# Recognition of LptE by a helical minibinder

A phenylalanine projects from a helix of LptE, the bacterial LPS-assembly lipoprotein, and two helices of a 66-residue minibinder meet over its ring. All structures and binding outcomes described here are computed, and none has been tested by experiment.

Target sequence: MKLKVRRTTVAGMSTALALTLAGCGYHVAGRSDSLPKSIHVIAVPALENKTAIYRIEQKLTAATVHEFLVKTPYRVVSDPANSDAVLRGKILSLEAVPLLFDTATGRAATMLVTMKCEVTFEERETGKILYHTDNFLFRNEYEIPTVVTPSTGQVNPSTLAAFFQEQDPALDRMAQDFAARLVAAVVENY

Starting binder sequence: DEIDYFIDLYRDEGMSPEEVMLRAIEYARRKYPDDGDDGERDFVRAVLQRLFQEQLRYGNRREENQ

Folding the sequences together gives this model.
């Protein structure tokens, strides 16, 4: 029965390959879109900042608008009145905790940043909720530069200065990652 | 309490965060001499955490003043 088993094996692999190709067409026309076809203009008004972190909403809003413009076919406005759908968000908290910091060994540490947001995406004319969560969680880890020379135990003042100066660029990178995840959740959640 | 003193140097007196950390490390080394590295490490880490969070809250204000 060698030929029968070999033919069955080949046919099974060919059938599996055909199913794989059919299933891998996430970007192929004819698949279900996450958003109604009537939506062309999305409003992204400034996110509401409920944290004590000064002006964090400006970074997150700008990154979200940029992500929509770069990664989607939608036009973006700030005024809901000129839109088909509105993305609203509240930034509820942002906490940073250092992990594995050790001045005796001079080892670099990791800053764990956790952000929690409430997000609502609704169709403007109908008020229909297209996406909502009270608990949009974003976590990221950022390396803290070594501030102590391992061989001598001496503190390097310029390394300390650089560490605190890196906070703002790190927030910019975090905002980009947040925006990528947020836009994906809104466009692909169906 | 002792950590609050160092944070106030940044927040209330406008000392740069790197200078605050230098002073905190120097203080911790005197308070936890030789072989007491765990005490120094834990104190310095606590000041660093609090100071980093405080900078997140007030960082843009410092840029406006510079």
């Amino acid at each position: 029965m060698k030929l029968k088993v070999r033919r069955t094996t080949v046919a099974g692999m060919s059938t599996a390959l055909a199913l794989t190709l059919a299933g891998c067409g996430y970007h192929v026309a004819g698949r279900s879109d996450s958003l109604p076809k009537s939506i062309h203009v999305i409003a992204v008004p400034a996110l509401e900042n409920k944290t004590a972190i000064y002006r964090i909403e400006q970074k997150l809003t700008a990154a979200t608008v940029h992500e929509f413009l770069v990664k989607t076919p939608y036009r973006v406005v700030s005024d809901p009145a000129n839109s088909d759908a509105v993305l609203r968000g509240k930034i509820l908290s942002l906490e940073a905790v250092p992990l594995l910091f050790d001045t005796a060994t001079g080892r670099a540490a990791t800053m764990l940043v956790t952000m929690k947001c409430e997000v609502t995406f609704e169709e403007r004319e109908t008020g229909k909720i297209l996406y909502h969560t009270d608990n949009f969680l974003f976590r990221n880890e950022y390396e803290i530069p070594t501030v102590v020379t391992p061989s001598t135990g001496q503190v390097n003042p310029s390394t300390l200065a650089a560490f605190f100066q890196e906070q703002d660029p790190a927030l910019d990178r975090m905002a980009q990652d947040f925006a990528a995840r947020l836009v994906a959740a809104v466009v692909e959640n169906y | 309490d002792e950590i609050d003193y160092f944070i106030d140097l940044y927040r209330d007196e406008g000392m740069s965060p790197e200078e605050v950390m230098l002073r905190a490390i120097e203080y911790a080394r005197r308070k936890y001499p030789d072989d007491g590295d765990d005490g120094e490490r834990d104190f310095v880490r606590a000041v660093l955490q609090r100071l980093f969070q405080e900078q997140l809250r007030y960082g843009n204000r410092r840029e406006e003043n510079q």

That phenylalanine is the target's F164. In the starting design it lies against P17 and M21 of binder helix 2, and L48, L51 and Q55 of binder helix 3. Helix 2 also covers the target's V155, P157 and L160, while helix 3 runs past the target's Q167 to a loop bearing A52, I53 and Y54. Each mutant is compared with its parent, the best design up to that point.

## N60L

The verdict on N60L is that it destabilizes predicted binding. Near the end of helix 3, the binder's N60 rests against the target's Y54 and hydrogen-bonds to its backbone. Leucine is similar in size but has no polar group, and it only grazes the target's Y54, K59 and D168. Hydrogen bonds from the binder's R29, Q53 and Q55 also disappear, so the cost may extend beyond the missing amide. N60 stays.

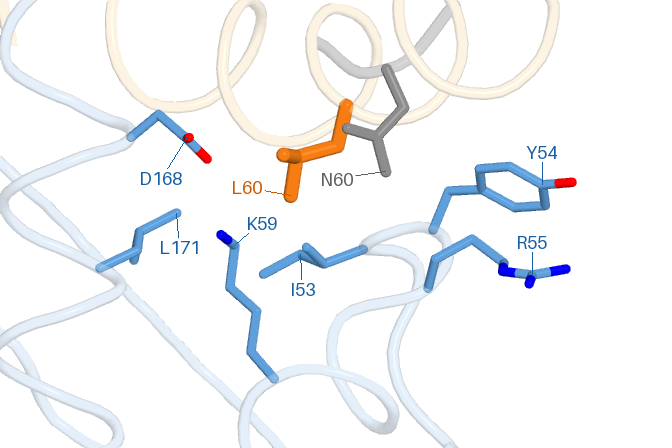
N60L beside target Y54, K59 and D168, with the old side chain gray, the new one orange and target residues blue. Here and below, any dashes link polar atoms that lie close in one sampled model; the text follows the consensus of the predictions, so the two can differ.

## F52W

The binder carrying F52W is predicted to outperform the parent. In the middle of helix 3, its F52 sits among the target's A96, M111, F163 and Q167, with a backbone hydrogen bond to Q167. Tryptophan keeps these contacts and also reaches the target's F164. The larger ring probably fills this mostly nonpolar hollow more completely, outweighing a lost hydrogen bond between the binder's L56 backbone and the target's Q167. F52W is carried forward.

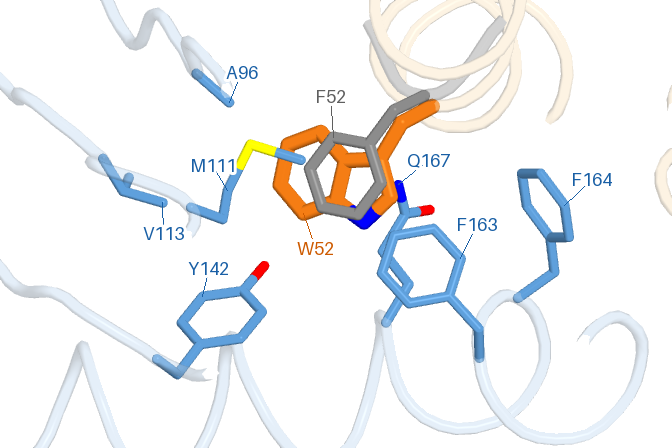
F52W among target A96, M111, F163, F164 and Q167.

## R41A

The R41A mutant's computed affinity is about the same as the parent's. The binder's R41, early in helix 3, has no consistent partner in this complex. Alanine just brushes the target's F101, and the binder's V44 picks up a contact with the target's T103. The long, charged side chain apparently contributes little here, and the parent is unchanged.

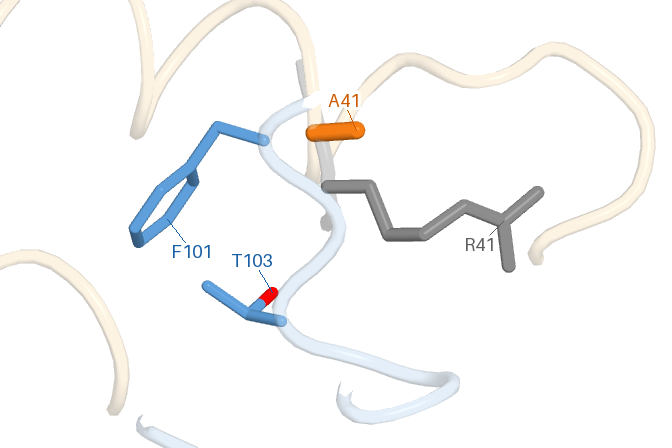
R41A near target F101 and T103.

## E18V

E18V has no appreciable effect on modelled binding. The binder's E18, on helix 2, leans on the target's L160 and A161, and valine does likewise. A nonpolar side chain might seem a better match for these partners, but it finds no new ones. Meanwhile, the binder's L22 and W52 lose touch with the target's L160 and M111, respectively. The edit is not kept.

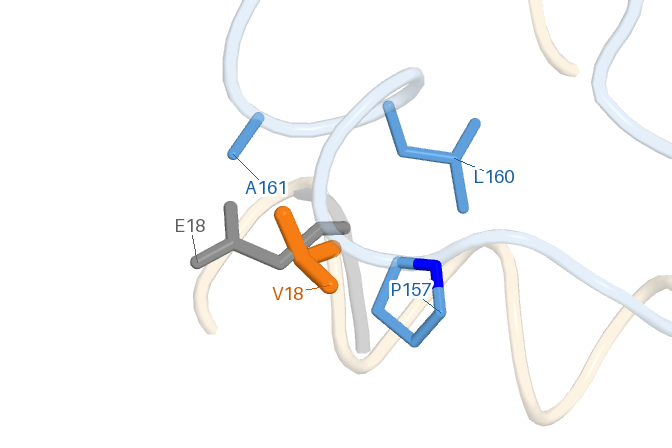
E18V beside target P157, L160 and A161.

## R57F

The predicted verdict on R57F is neutral. The binder's R57, on helix 3, lies against A52 in the target's loop, and phenylalanine meets the same residue and nothing more. An alanine offers little surface, which may be why an aromatic ring does no better than the aliphatic stem of arginine. The parent keeps R57.

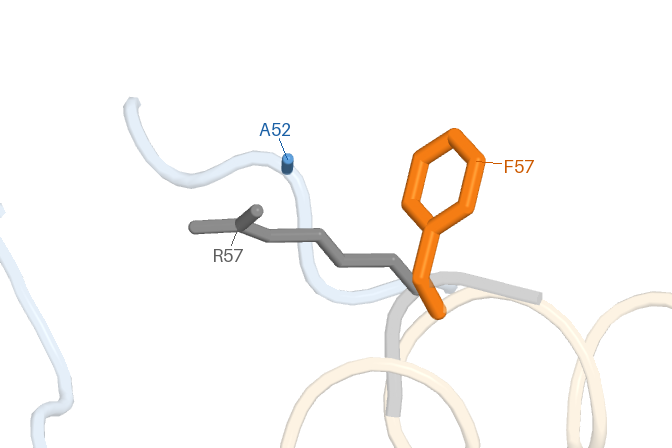
R57F next to target A52.

## Q55E

With Q55E, the binder is expected to underperform the parent. Its Q55, on helix 3, fits against the target's F164 and Q167, hydrogen-bonding to the backbone of the former and also to the latter. Glutamate retains only the packing against Q167.

The two side chains have nearly the same shape, but a carboxylate cannot donate a hydrogen bond to a backbone carbonyl, and its charge is costly to bury. Either could explain the result. The binder's L56 regains its backbone bond to the target's Q167, while its L22 parts from the target's L160. Q55 stays.

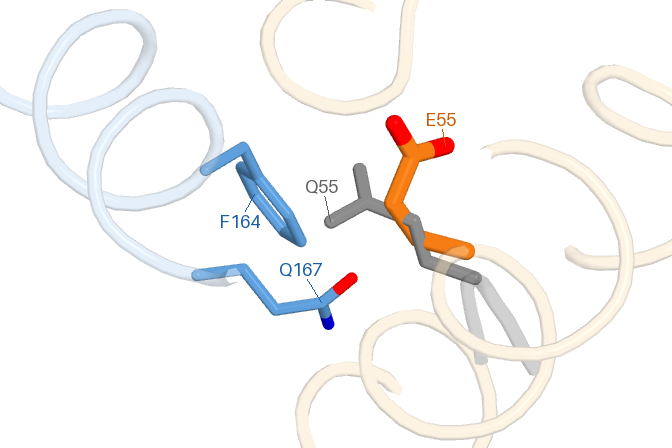
Q55E with target F164 and Q167.

## D38E

Predicted affinity is maintained in the D38E mutant. Binder position 38 lies toward the start of helix 3, where neither acid engages the target, so an extra methylene has little to act on. The backbone hydrogen bond from the binder's L56 to the target's Q167 returns without evident benefit, and the parent stands.

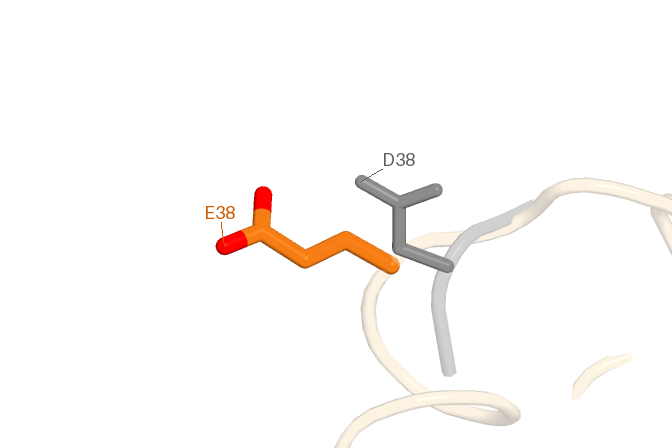
D38E, with no target residue near enough to be drawn.

## L48N

L48N is strongly unfavorable for predicted binding. The binder's L48, on helix 3, nestles against the target's F163 and F164. The mutant cannot be placed reliably on the target, so its contacts are unknown. A likely cause is that asparagine brings a polar amide up against aromatic rings, which replace its hydrogen bonds to water poorly. L48 is retained.

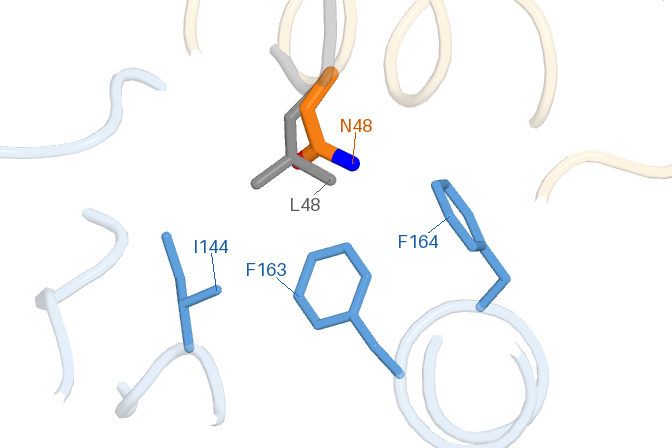
L48N laid onto the parent's pose, near target I144, F163 and F164.

## M21A

For M21A, the computed verdict is that binding is stabilized. The binder's M21 extends from helix 2 to the target's L160 and F164. Alanine reaches only L160, and the binder shifts on the target.

In the new pose, the binder's V44 and L48 both meet the target's V155, and L48 also gains the target's L100 while leaving F163. The binder's L22 gives up the target's V155, and its R29 loses a hydrogen bond to the target's G153 backbone. Removing bulk from helix 2 plausibly lets helix 3 settle better against the target's loops. M21A joins F52W in the parent.

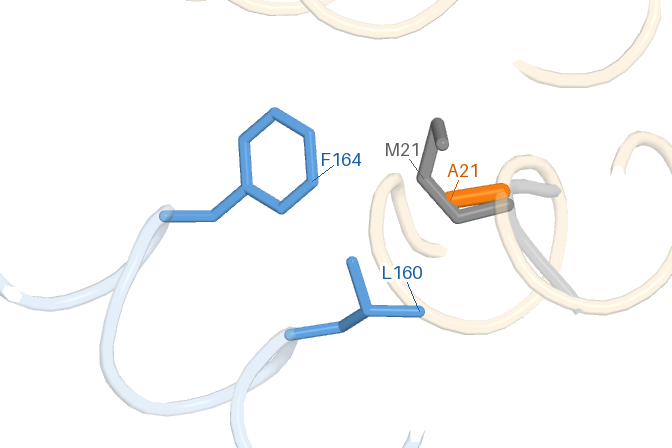
M21A beside target L160 and F164, with the old binder laid onto the new pose.

## L48I

The binder carrying L48I roughly matches the parent in predicted binding. Its L48 now lies among the target's L100, V155, L160 and F164. Isoleucine keeps the aliphatic partners and trades F164 for F163. This patch seems to accept different branching when nonpolar volume is preserved. The parent keeps leucine.

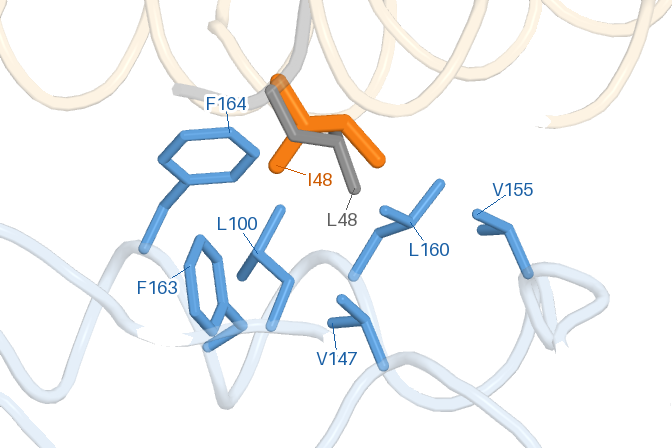
L48I among target L100, V155, L160, F163 and F164.

## L48A

The L48A mutant's predicted affinity decreases. Where the binder's leucine spans the target's L100, V155, L160 and F164, alanine makes only glancing contact with V147, F163 and F164. Elsewhere, the binder's R41 gains the target's V148, and its E18 loses the target's L160. A methyl group is nonpolar but probably too small to fill the space, and the edit is dropped.

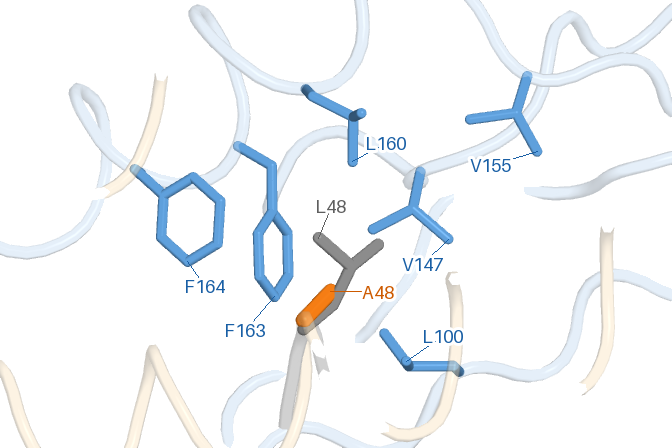
L48A among target L100, V147, V155, L160, F163 and F164.

## E18V again

Made in the F52W/M21A parent, E18V has essentially no predicted effect. Glutamate and valine at this binder position both rest on the target's L160 and A161, and this time no other contact changes. The shifted pose apparently offers valine no more than the earlier one, so E18 remains.

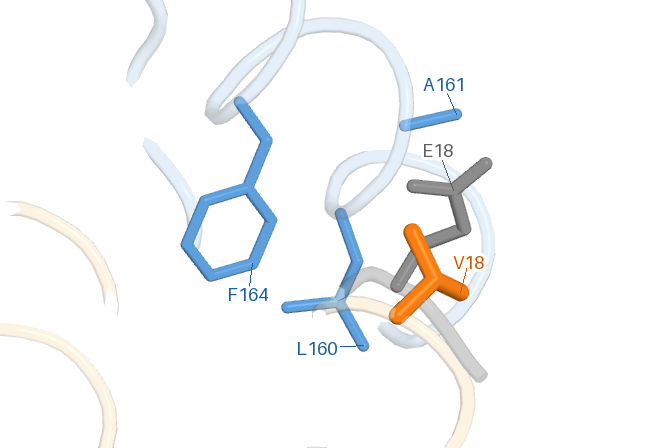
E18V near target L160, A161 and F164.

## W52E

The verdict on W52E is a large destabilization of predicted binding. In the current pose, the binder's W52 is surrounded by the target's P98, M111, I144, F163 and Q167. It also hydrogen-bonds to the target's A96 backbone and, through its own backbone, to Q167.

The mutant yields no trustworthy pose from which to read new contacts. By inference, glutamate removes a broad packing surface and puts a charge into a largely hydrophobic hollow. W52 stays.

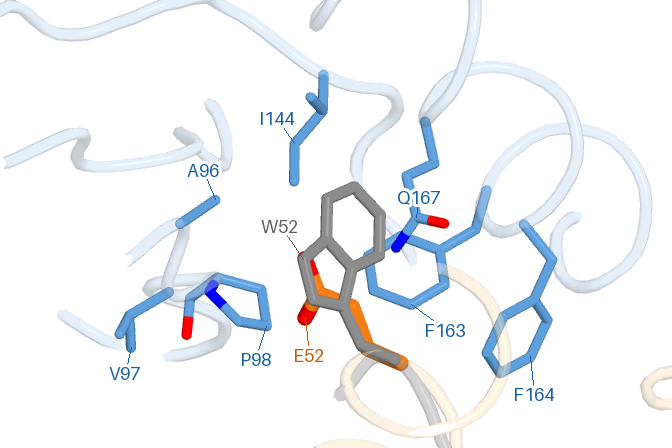
W52E laid onto the parent's pose, among target A96, P98, I144, F163 and Q167.

## E18D

With E18D, the binder is predicted to perform about as well as the parent. Although a methylene shorter, aspartate still reaches the target's L160 and A161 from helix 2. The binder's L22 loses its contact with the target's L160 at no clear cost. Side-chain length seems to matter little here, and the parent is unchanged.

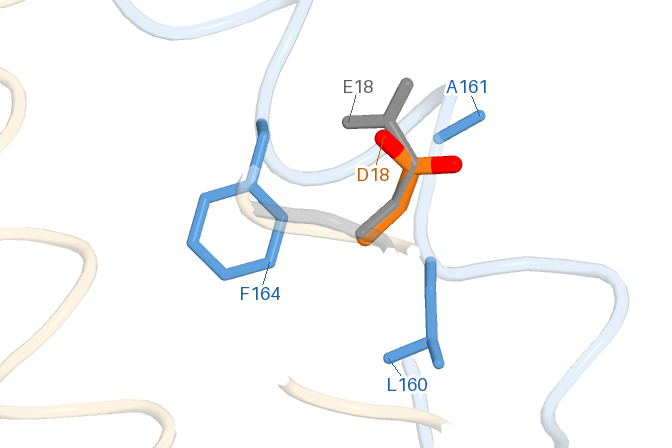
E18D near target L160, A161 and F164.

## R61V

The R61V mutant's expected affinity is maintained. The binder's R61, late in helix 3, touches the target's Y54 in the starting design but has no lasting contact in the current parent. Valine makes none either, which fits the neutral result. The edit is not adopted.

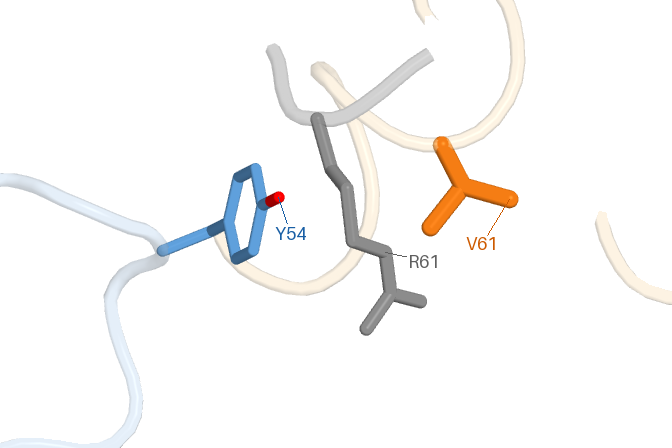
R61V near target Y54.

## The resulting design

The best design overall is F52W/M21A, whose predicted binding is far better than that of the starting design and whose interface is modelled with confidence.

Final binder sequence: DEIDYFIDLYRDEGMSPEEVALRAIEYARRKYPDDGDDGERDFVRAVLQRLWQEQLRYGNRREENQ

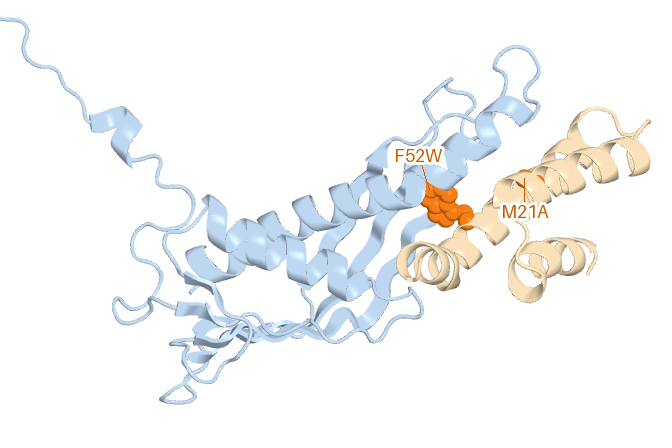
The final complex, with LptE pale blue, the binder pale orange and the side chains from F52W/M21A as orange spheres.

## What LptE asks of a binder

The predictions favor an interface built on binder positions 48, 52 and 55, along one face of helix 3. Position 52 prefers a large aromatic side chain: tryptophan does better than phenylalanine beside the target's M111 and F163, and in the final pose it also bonds to the target's A96 backbone. Position 48 needs aliphatic bulk, from leucine or isoleucine. Amides that can bond to the target's backbone are favored at binder positions 55 and 60, glutamine over glutamate and asparagine over leucine.

On binder helix 2, alanine is preferred to methionine at position 21, perhaps because it allows a better seating of the whole binder. Binder positions 18, 38, 41, 57 and 61 tolerate the substitutions tried, without gain. The predictions argue against shrinking position 48 to alanine or giving up the amides at 55 and 60, and most strongly against putting a small polar or acidic side chain in place of the hydrophobic anchors at 48 and 52.